# Building a minibinder against an HPt domain-containing protein

The target is an HPt domain-containing protein from Alphaproteobacteria, and the binder is a 76-residue minibinder. HPt domains are best known for relaying phosphoryl groups in bacterial signalling. The site posed a mixed chemical problem: a greasy strip along the target's helices, bordered by arginines, a lysine and several acids. A binder had to fill the strip while matching the charges around it. All structures here were modelled, and binding was judged by computed scores on those models, not measured.

Target sequence: MKVRLSLNQRYGVYLENDPMPHHPSPIDHTHLDNFTGGDKALQDEVIDIFIKNAPNYFAALETSSPQDWRTALHRLKGAARSIGAKPLALLAQTAEKAEPKDYEAHRCALRQEIARLKSTIAR

Starting binder sequence: PLTRRERIEELLRNMVRDIVEARAAAEGTEEEEEEIEEAADSMRDFAEQFFEYYGAPDSMERFLAAFEEALEEESQ

Folding the sequences together gives this model.
């Protein structure tokens, strides 16, 4: 039975123990192909929606409240997973557990990764 | 040809169908439960992005409520 693997492949579900890639691209194109059934125009649309919403996700990180921080990171993590942005999702997962003294360092890492992701799209 | 919105709505409906079918077929292992819940969370997050982008919060609420009802019908 491959129902479990098919769901993971199709919708980008990542169990906590998934291995990290040796050379992580900002977006997993195999995920996008499975997610969209190989429809390149739909892939572009899904990515475009994420990029246009990204400023809202990052604005929510400008908080000192641990509750608001965790909520914002959980949301960013889910959004990143939905488009196959595995490195960004992993950074968000890690940042979700951070203490307030480390928030700015995590903001910097997340900003660097979203910039890397955007540069790959912009080619 | 379908519009941008209609293509993504079809994708969302396909996600709901596949998650509900996976729940119905699950043998109940911890790994299966985790995979189903993670896929459901991913779908909820994507639906929120979509409906927020198109300014349709009432449609979002109805969509997610129907999903939760269908998912509950397949569990014990």
């Amino acid at each position: 039975m491959k129902v479990r693997l098919s769901l993971n492949q199709r919708y980008g579900v990542y169990l906590e123990n998934d291995p990290m890639p040796h050379h992580p691209s900002p977006i997993d194109h195999t995920h996008l192909d499975n997610f969209t059934g190989g429809d390149k125009a739909l892939q572009d649309e899904v990515i475009d929606i994420f990029i246009k919403n990204a400023p809202n996700y990052f604005a929510a990180l400008e908080t000192s409240s641990p509750q608001d921080w965790r909520t914002a990171l959980h949301r960013l993590k889910g959004a990143a997973r939905s488009i196959g942005a595995k490195p960004l999702a992993l950074l968000a997962q890690t940042a979700e557990k951070a203490e307030p003294k480390d928030y700015e360092a995590h903001r910097c890492a997340l900003r660097q990764e979203i910039a890397r992701l955007k540069s790959t799209i912009a080619r | 040809p379908l519009t941008r919105r209609e293509r993504i709505e079809e994708l969302l409906r396909n996600m709901v169908r596949d998650i509900v079918e996976a729940r119905a077929a699950a043998e109940g292992t911890e790994e299966e439960e985790e995979e189903i819940e993670e896929a459901a969370d991913s779908m909820r997050d994507f639906a929120e992005q979509f409906f927020e982008y198109y300014g349709a919060p009432d449609s979002m609420e109805r969509f997610l409520a129907a999903f939760e009802e269908a998912l509950e019908e397949e569990s014990q």

Two binder helices made the starting interface. From helix 1, I8, L11 and M15 reached the target's I49, F35 and Y11, while R7 paired with the target's D39. From helix 2, F46 sat against the target's F35 and V46, and several acids faced its arginines. Each variant below was compared with the template, meaning the best design so far.

## 1. R7Y, E48W, Q49L

R7, on helix 1, formed a salt bridge with the target's D39. On helix 2, E48 only grazed the target's R75, while Q49 hydrogen-bonded to its Y57 and S82 and packed on its Y57 and A79. For this triple variant, the predicted strength of binding shrank, and the template stayed. The model gave no reliable placement, so the new contacts could not be read. Tyrosine cannot replace R7's charge, nor leucine Q49's hydrogen bonds, which may have contributed; the three edits were not separated.

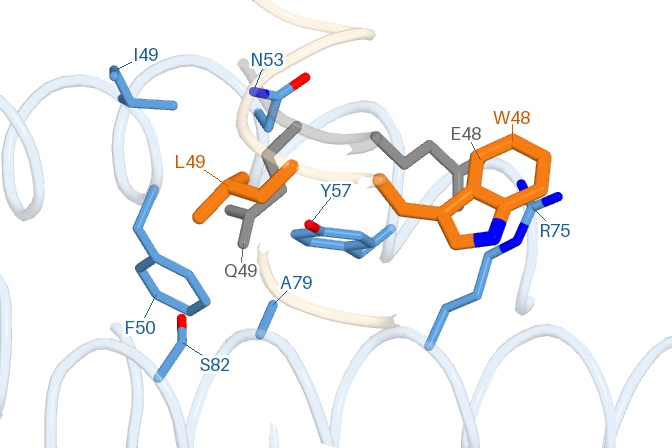
Q49L and E48W near the target's N53, Y57, R75 and S82, with the old side chains in gray, the new ones in orange and the target's residues in blue. Only one of the repeated predictions is pictured each time, with dashes for its possible hydrogen bonds; some don't hold up in repeat predictions, and the text doesn't count them.

## 2. S42N, S59A

S42, on helix 2, lightly touched the target's Y11, R81 and S82. S59, on helix 3, had no lasting contact with the target. After S42N and S59A, the binder was predicted to hold on to the target more tightly than the template did, so both edits were carried forward. N42 hydrogen-bonded to the target's R81 and to the backbone of its Y11, while A59 still touched nothing. The longer, polar asparagine probably accounts for much of the gain, although the pair was not split.

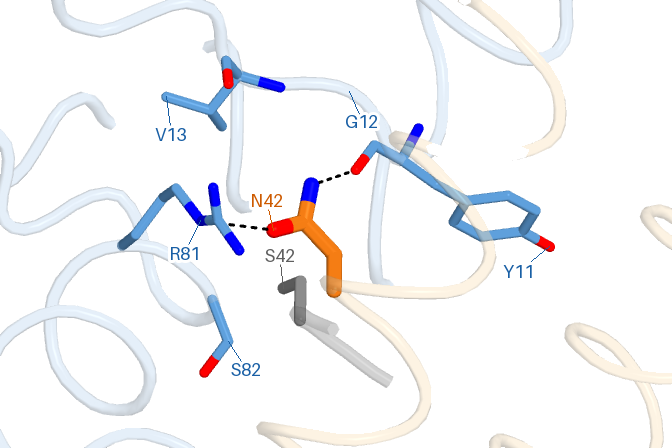
S42N beside the target's Y11, G12, R81 and S82.

## 3. R4N, D45S, E48R

R4, on helix 1, packed on the target's E45 and paired with its D48, but also lay near the like charge of its K52. On helix 2, D45 packed on the target's G78 and paired with its R81, and E48 grazed its R75. The predicted affinity conferred by R4N, D45S and E48R exceeded that of the template, and all three were carried forward. N4 kept the packing on E45 and S45 the packing on G78, but both salt bridges were gone. R48 still only grazed R75. Relief from the like charge at K52 may have helped, but the contacts do not really explain the gain.

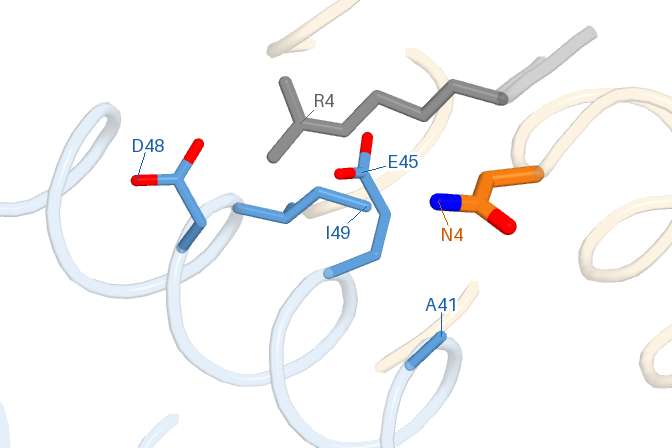
R4N beside the target's A41, E45, D48 and I49.

## 4. E38D, S45K

Both positions are on helix 2: E38 packed on the target's V13, and S45 on its G78. Had E38D and S45K gone ahead, the template would have remained by far the better predicted binder, so it was kept. No trustworthy pose emerged to show what the new residues touched. K45 would have brought a positive charge to a spot where D45 had earlier paired with the target's R81, a plausible source of repulsion. E38D may also have contributed.

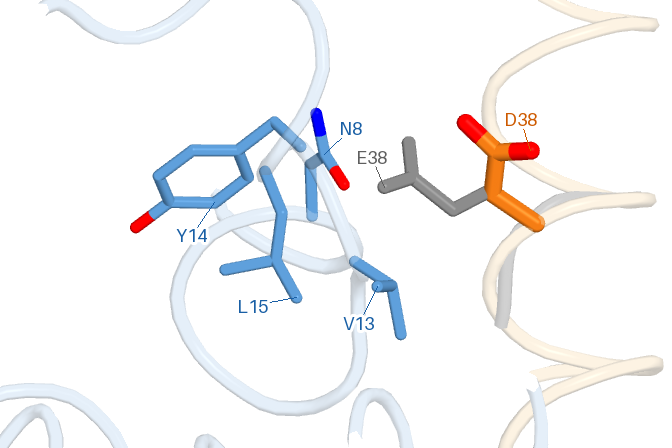
E38D near the target's N8, V13, Y14 and L15.

## 5. Q49D

Q49, on helix 2, hydrogen-bonded to the target's S82 and to the backbone of its A79, on which it also packed. Its own backbone hydrogen-bonded to the target's N53. With the template as reference, predicted affinity following Q49D increased greatly, and the edit was carried forward. D49 kept the backbone bond to N53, packed on N53 and Y57, hydrogen-bonded to Y57 and formed a salt bridge with R75. That new pairing of opposite charges is the likeliest reason for the gain.

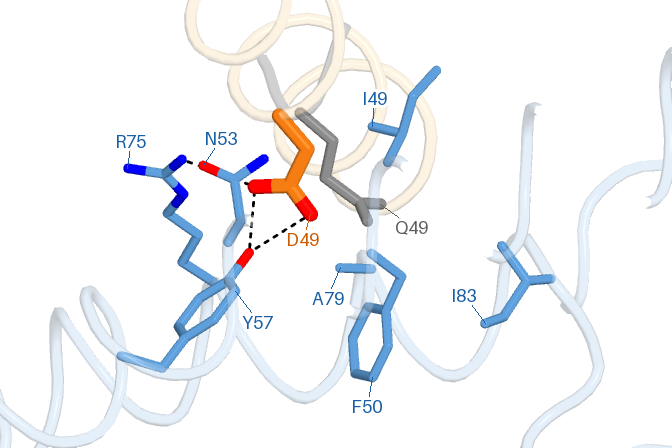
Q49D among the target's N53, Y57, R75 and A79.

## 6. R48H, D49E

R48 packed on the target's R75. Its neighbour D49 paired with that same arginine, hydrogen-bonded to the target's Y57 and packed on its N53 and Y57. For the R48H and D49E variant, the predicted strength of binding shrank sharply, and the template stayed. H48 still packed on R75. E49 kept its hydrogen bonds to N53 and Y57 and packed on F50, Y57 and A79, but lost the salt bridge with R75. The longer acid apparently fitted less well, though this variant alone cannot separate the two edits.

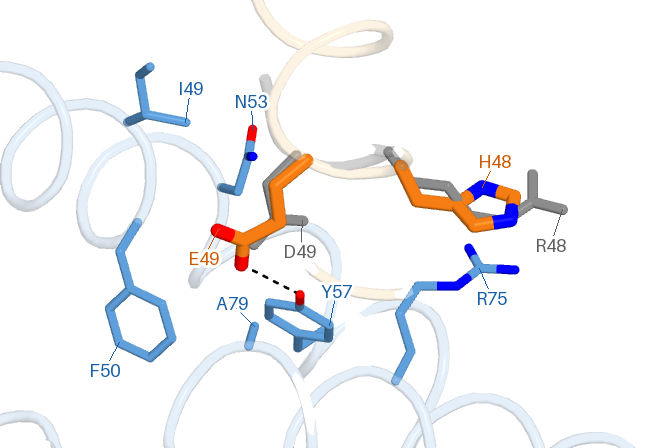
D49E and R48H around the target's F50, N53, Y57 and R75.

## 7. F51Y

F51, on helix 2, had no lasting contact with the target. After F51Y, the binder was predicted to hold on to the target about as tightly as the template did, and the template was left unchanged. Y51 made no lasting contact either. An added hydroxyl would be expected to matter little where the side chain does not meet the target.

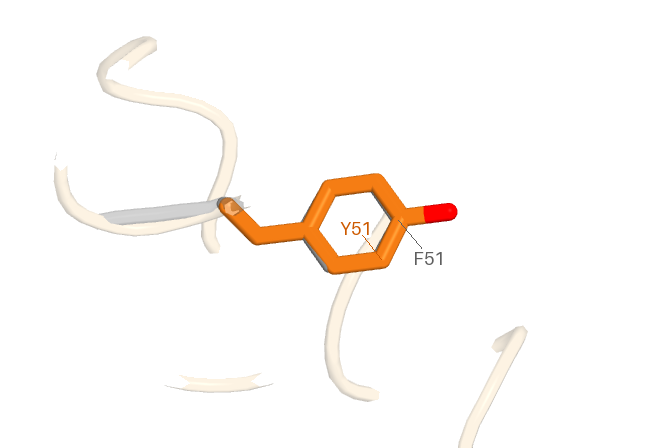
F51Y, with no target residue close enough to be drawn.

## 8. E34Q, F46K

On helix 2, E34 grazed the target's L15, and F46 packed on its F35, V46 and S82. The predicted affinity conferred by E34Q and F46K trailed far behind that of the template, which was kept. The model could not place this complex dependably, leaving no new contacts to interpret. Putting lysine's charge against the greasy F35 and V46 is the more obvious problem, but E34Q was changed at the same time.

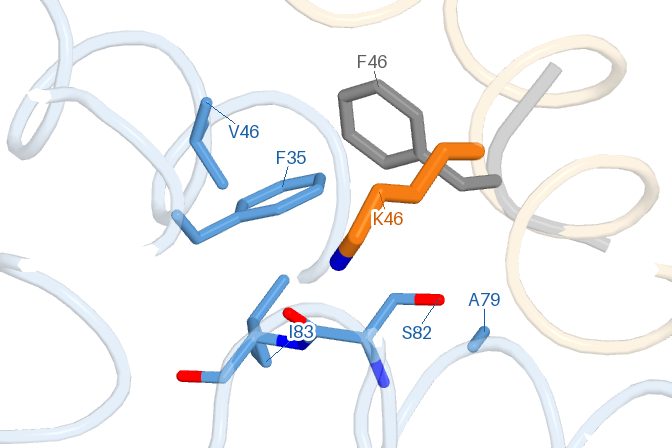
F46K near the target's F35, V46 and S82, with the variant laid onto the earlier design's pose.

## 9. E35D, E52D

E35, near the start of helix 2, packed on the target's V13. E52, near its far end, formed a salt bridge with the target's R75. Had E35D and E52D gone ahead, the template would have been matched as a predicted binder, so it was not replaced. D35 packed on V13 and R4 and paired with R4, whereas D52 lost R75 and only brushed N53. One salt bridge gained and another lost may have balanced out.

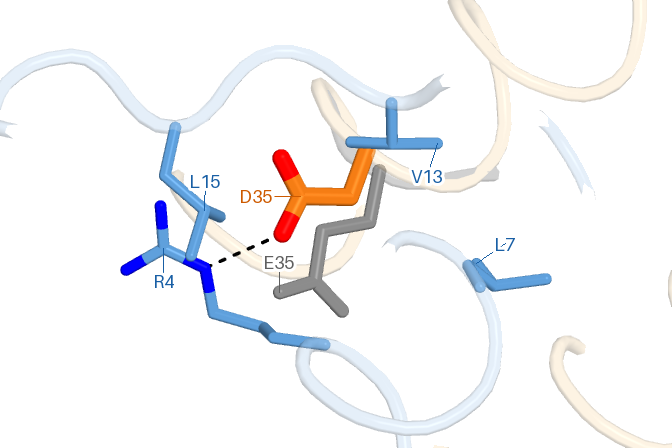
E35D beside the target's R4, L7, V13 and L15.

## 10. F46H

F46 packed on the target's F35, V46 and S82. With the template as reference, predicted affinity following F46H decreased greatly, and the template stayed. H46 still packed on F35 and S82 and gained a hydrogen bond to the backbone of S82, but lost V46. Elsewhere, the binder's D41 lost its contacts with the target's H74. Histidine is aromatic but smaller and more polar than phenylalanine, so it probably filled the greasy spot less well.

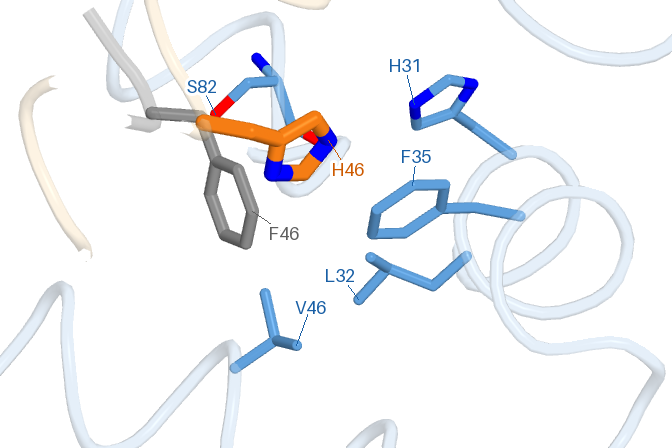
F46H near the target's H31, F35, V46 and S82.

## 11. M43I, E52D

M43, on helix 2, grazed the target's S82, and E52 paired with its R75. For the M43I and E52D variant, the predicted strength of binding shrank, and the template stayed. I43 touched S82 as lightly as before, and D52 again lost R75 for a faint contact with N53. The binder's L11 also lost its packing on the target's F35. E52D had cost nothing alongside E35D, so losing that salt bridge does not readily explain the drop.

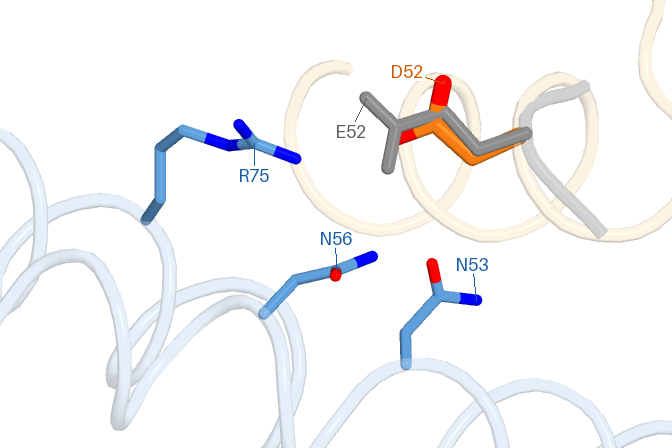
E52D near the target's N53, N56 and R75.

## 12. E34F, N42Y

E34 grazed the target's L15. N42 hydrogen-bonded to the backbone of the target's Y11 and G12, packed on its R81, and made a backbone hydrogen bond to its S82. After E34F and N42Y, the binder was predicted to hold on to the target far more loosely than the template did, so neither edit was kept. F34 packed on Y14. Y42 packed on H31, F35, R81 and S82 and hydrogen-bonded to H31, but lost N42's hydrogen bonds. Tyrosine's bulk may have displaced them; the share due to E34F is unknown.

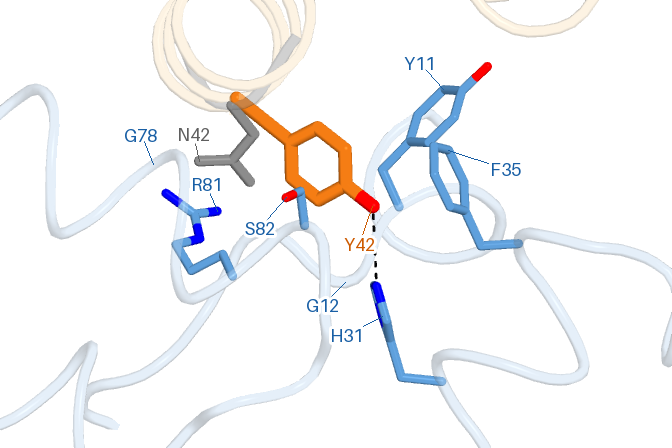
N42Y among the target's Y11, H31, F35, R81 and S82.

## 13. N4P, R7L, A22V

All three positions are on helix 1. N4 packed on the target's E45, R7 paired with its D39 and packed on its L42, and A22 packed on its L7. The predicted affinity conferred by N4P, R7L and A22V trailed far behind that of the template, which was retained. The modelled arrangement was too uncertain to yield contacts. Leucine, like the tyrosine tried earlier, cannot pair with D39, but the contributions of the three edits remain mixed.

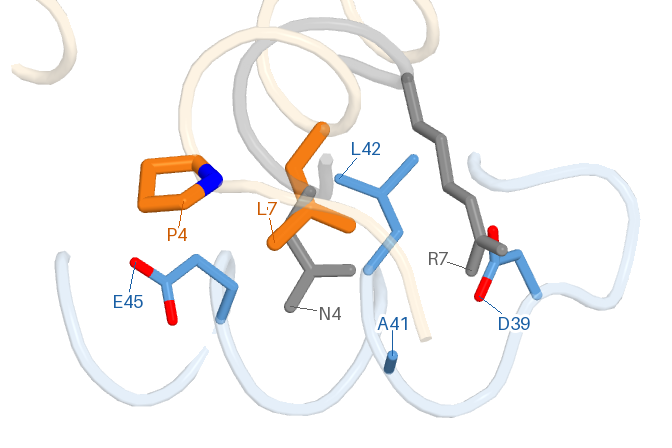
R7L and N4P near the target's D39, A41, L42 and E45.

## 14. E35P

E35 packed on the target's V13. Had E35P gone ahead, the template would have been matched as a predicted binder, and it remained in place. P35 only skimmed L7 and V13. The glutamate's small contact with V13 seemingly contributed little.

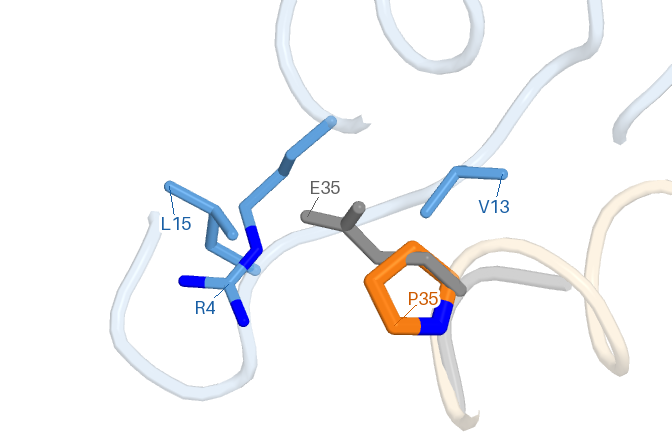
E35P beside the target's R4, V13 and L15.

## 15. N42A, S45Q, Y53D

On helix 2, N42 hydrogen-bonded to the backbone of the target's Y11 and G12. S45 hydrogen-bonded to the backbone of its R75 and packed on R75, G78 and A79. Y53 packed on its D48, I49 and K52 and hydrogen-bonded to D48. With the template as reference, predicted affinity following these three edits decreased greatly, and none was kept. A42 packed only on G78, while Q45 kept the packing and added Y57. D53 paired with K52 but sat near the like charge of E45. Losing both N42's polar groups and Y53's aromatic ring plausibly hurt, in unknown proportions.

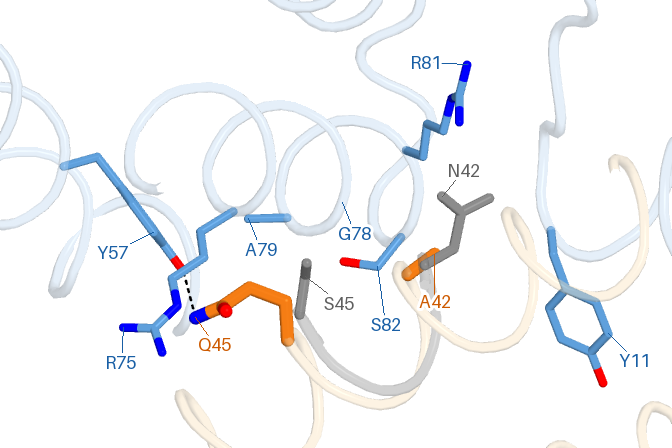
S45Q and N42A near the target's Y11, Y57, R75, G78 and R81.

## 16. S45A, R48H

S45 hydrogen-bonded to the backbone of the target's R75 and packed on R75, G78 and A79. R48 packed on R75. For the S45A and R48H variant, the predicted strength of binding persisted, and the template was not changed. A45 kept all the packing without the hydrogen bond, while H48 packed on R75 and hydrogen-bonded to it. Alanine is as compact as serine, which may be what matters here. The result also shifts suspicion in the earlier R48H and D49E variant towards D49E.

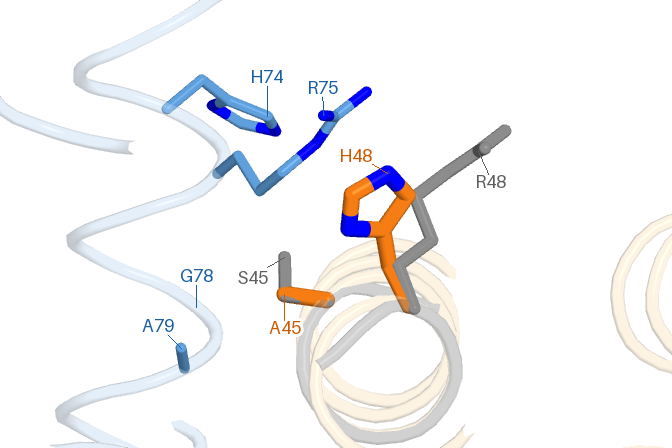
S45A and R48H near the target's H74, R75, G78 and A79.

## 17. E35L, E38Q

E35 packed on the target's V13. One helical turn along, E38 packed on V13 too and paired with the target's R81. After E35L and E38Q, the binder was predicted to hold on to the target more tightly than the template did, and both edits were carried forward. L35 packed on R4, V13, Y14 and L15. Q38 gave up the salt bridge, packed on V13 and Y14 and hydrogen-bonded to the backbone of Y14. Leucine's greasy surface suits V13 and L15, a likely reason for part of the gain, but the edits came as a pair.

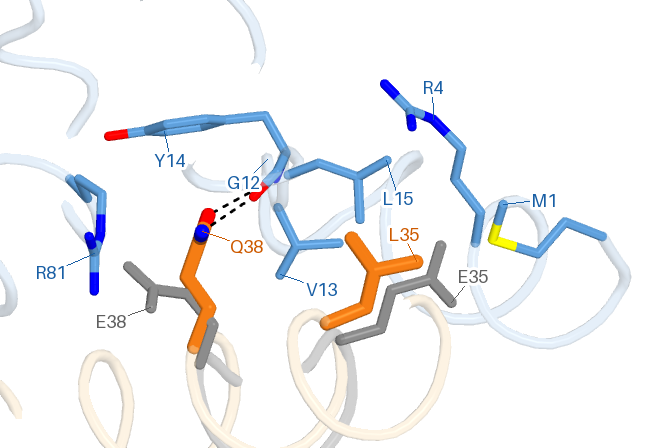
E35L and E38Q around the target's R4, V13, Y14, L15 and R81.

## 18. E34R, R48Q, E52R

E34 packed on the target's L15 and E16 and hydrogen-bonded to the backbone of E16, despite the like charge there. R48 packed on the target's R75, and E52 paired with it. The predicted affinity conferred by E34R, R48Q and E52R about equalled that of the template, which stayed. R34 only grazed L15, Q48 packed on and hydrogen-bonded to R75, and R52 sat near R75's like charge. D49 still held R75, which may have cushioned the change.

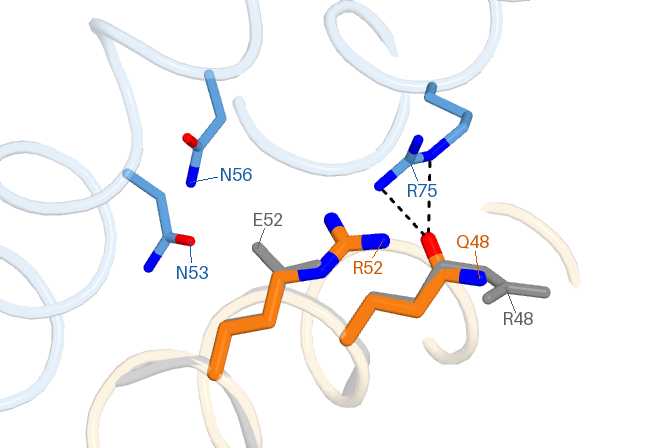
E52R and R48Q near the target's N53, N56 and R75.

## The final design

The best design overall was the template left by E35L and E38Q. It also carried R4N, S42N, D45S, E48R, Q49D and S59A, and was predicted to bind far better than the starting design.

Final binder sequence: PLTNRERIEELLRNMVRDIVEARAAAEGTEEEEELIEQAADNMRSFARDFFEYYGAPDAMERFLAAFEEALEEESQ

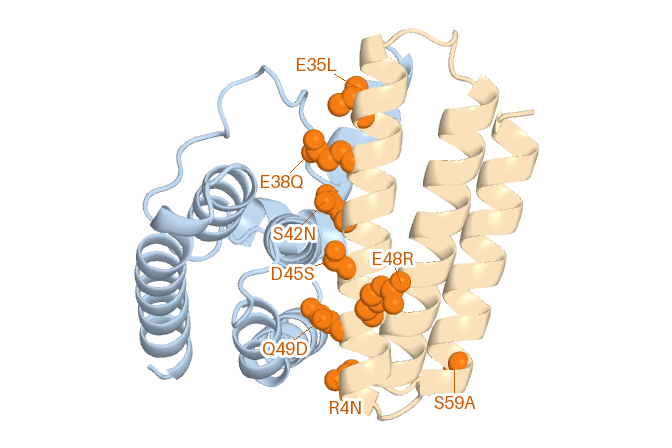
The whole final complex, with the target in pale blue, the binder in pale orange and the side chains that differ from the start as orange spheres.

## What this target wants from a binder

The predictions favor a greasy core with precise polar contacts around it. Position 46 calls for phenylalanine against the target's F35 and V46: histidine alone cost a great deal, and lysine failed in company. Position 49 calls for aspartate, which reaches the target's R75, Y57 and N53; glutamine was much weaker, and glutamate looked poor, though it was tested with R48H.

Other preferences are less certain because edits came together. Asparagine looks best at 42, where alanine and tyrosine both appeared in failing variants. Leucine at 35, paired with glutamine at 38, suits the target's V13 to L15 stretch. A small residue, serine or alanine, seems right at 45, and lysine there is a risk. Arginine at 7 is worth keeping for the target's D39, and tyrosine at 53 for its I49 and K52.

Positions 48 and 52 look more forgiving, and 51 does not meet the target. The main things to avoid are charge in the greasy strip, bulk at 42, and the assumption that every extra salt bridge helps: several were lost without a predicted penalty.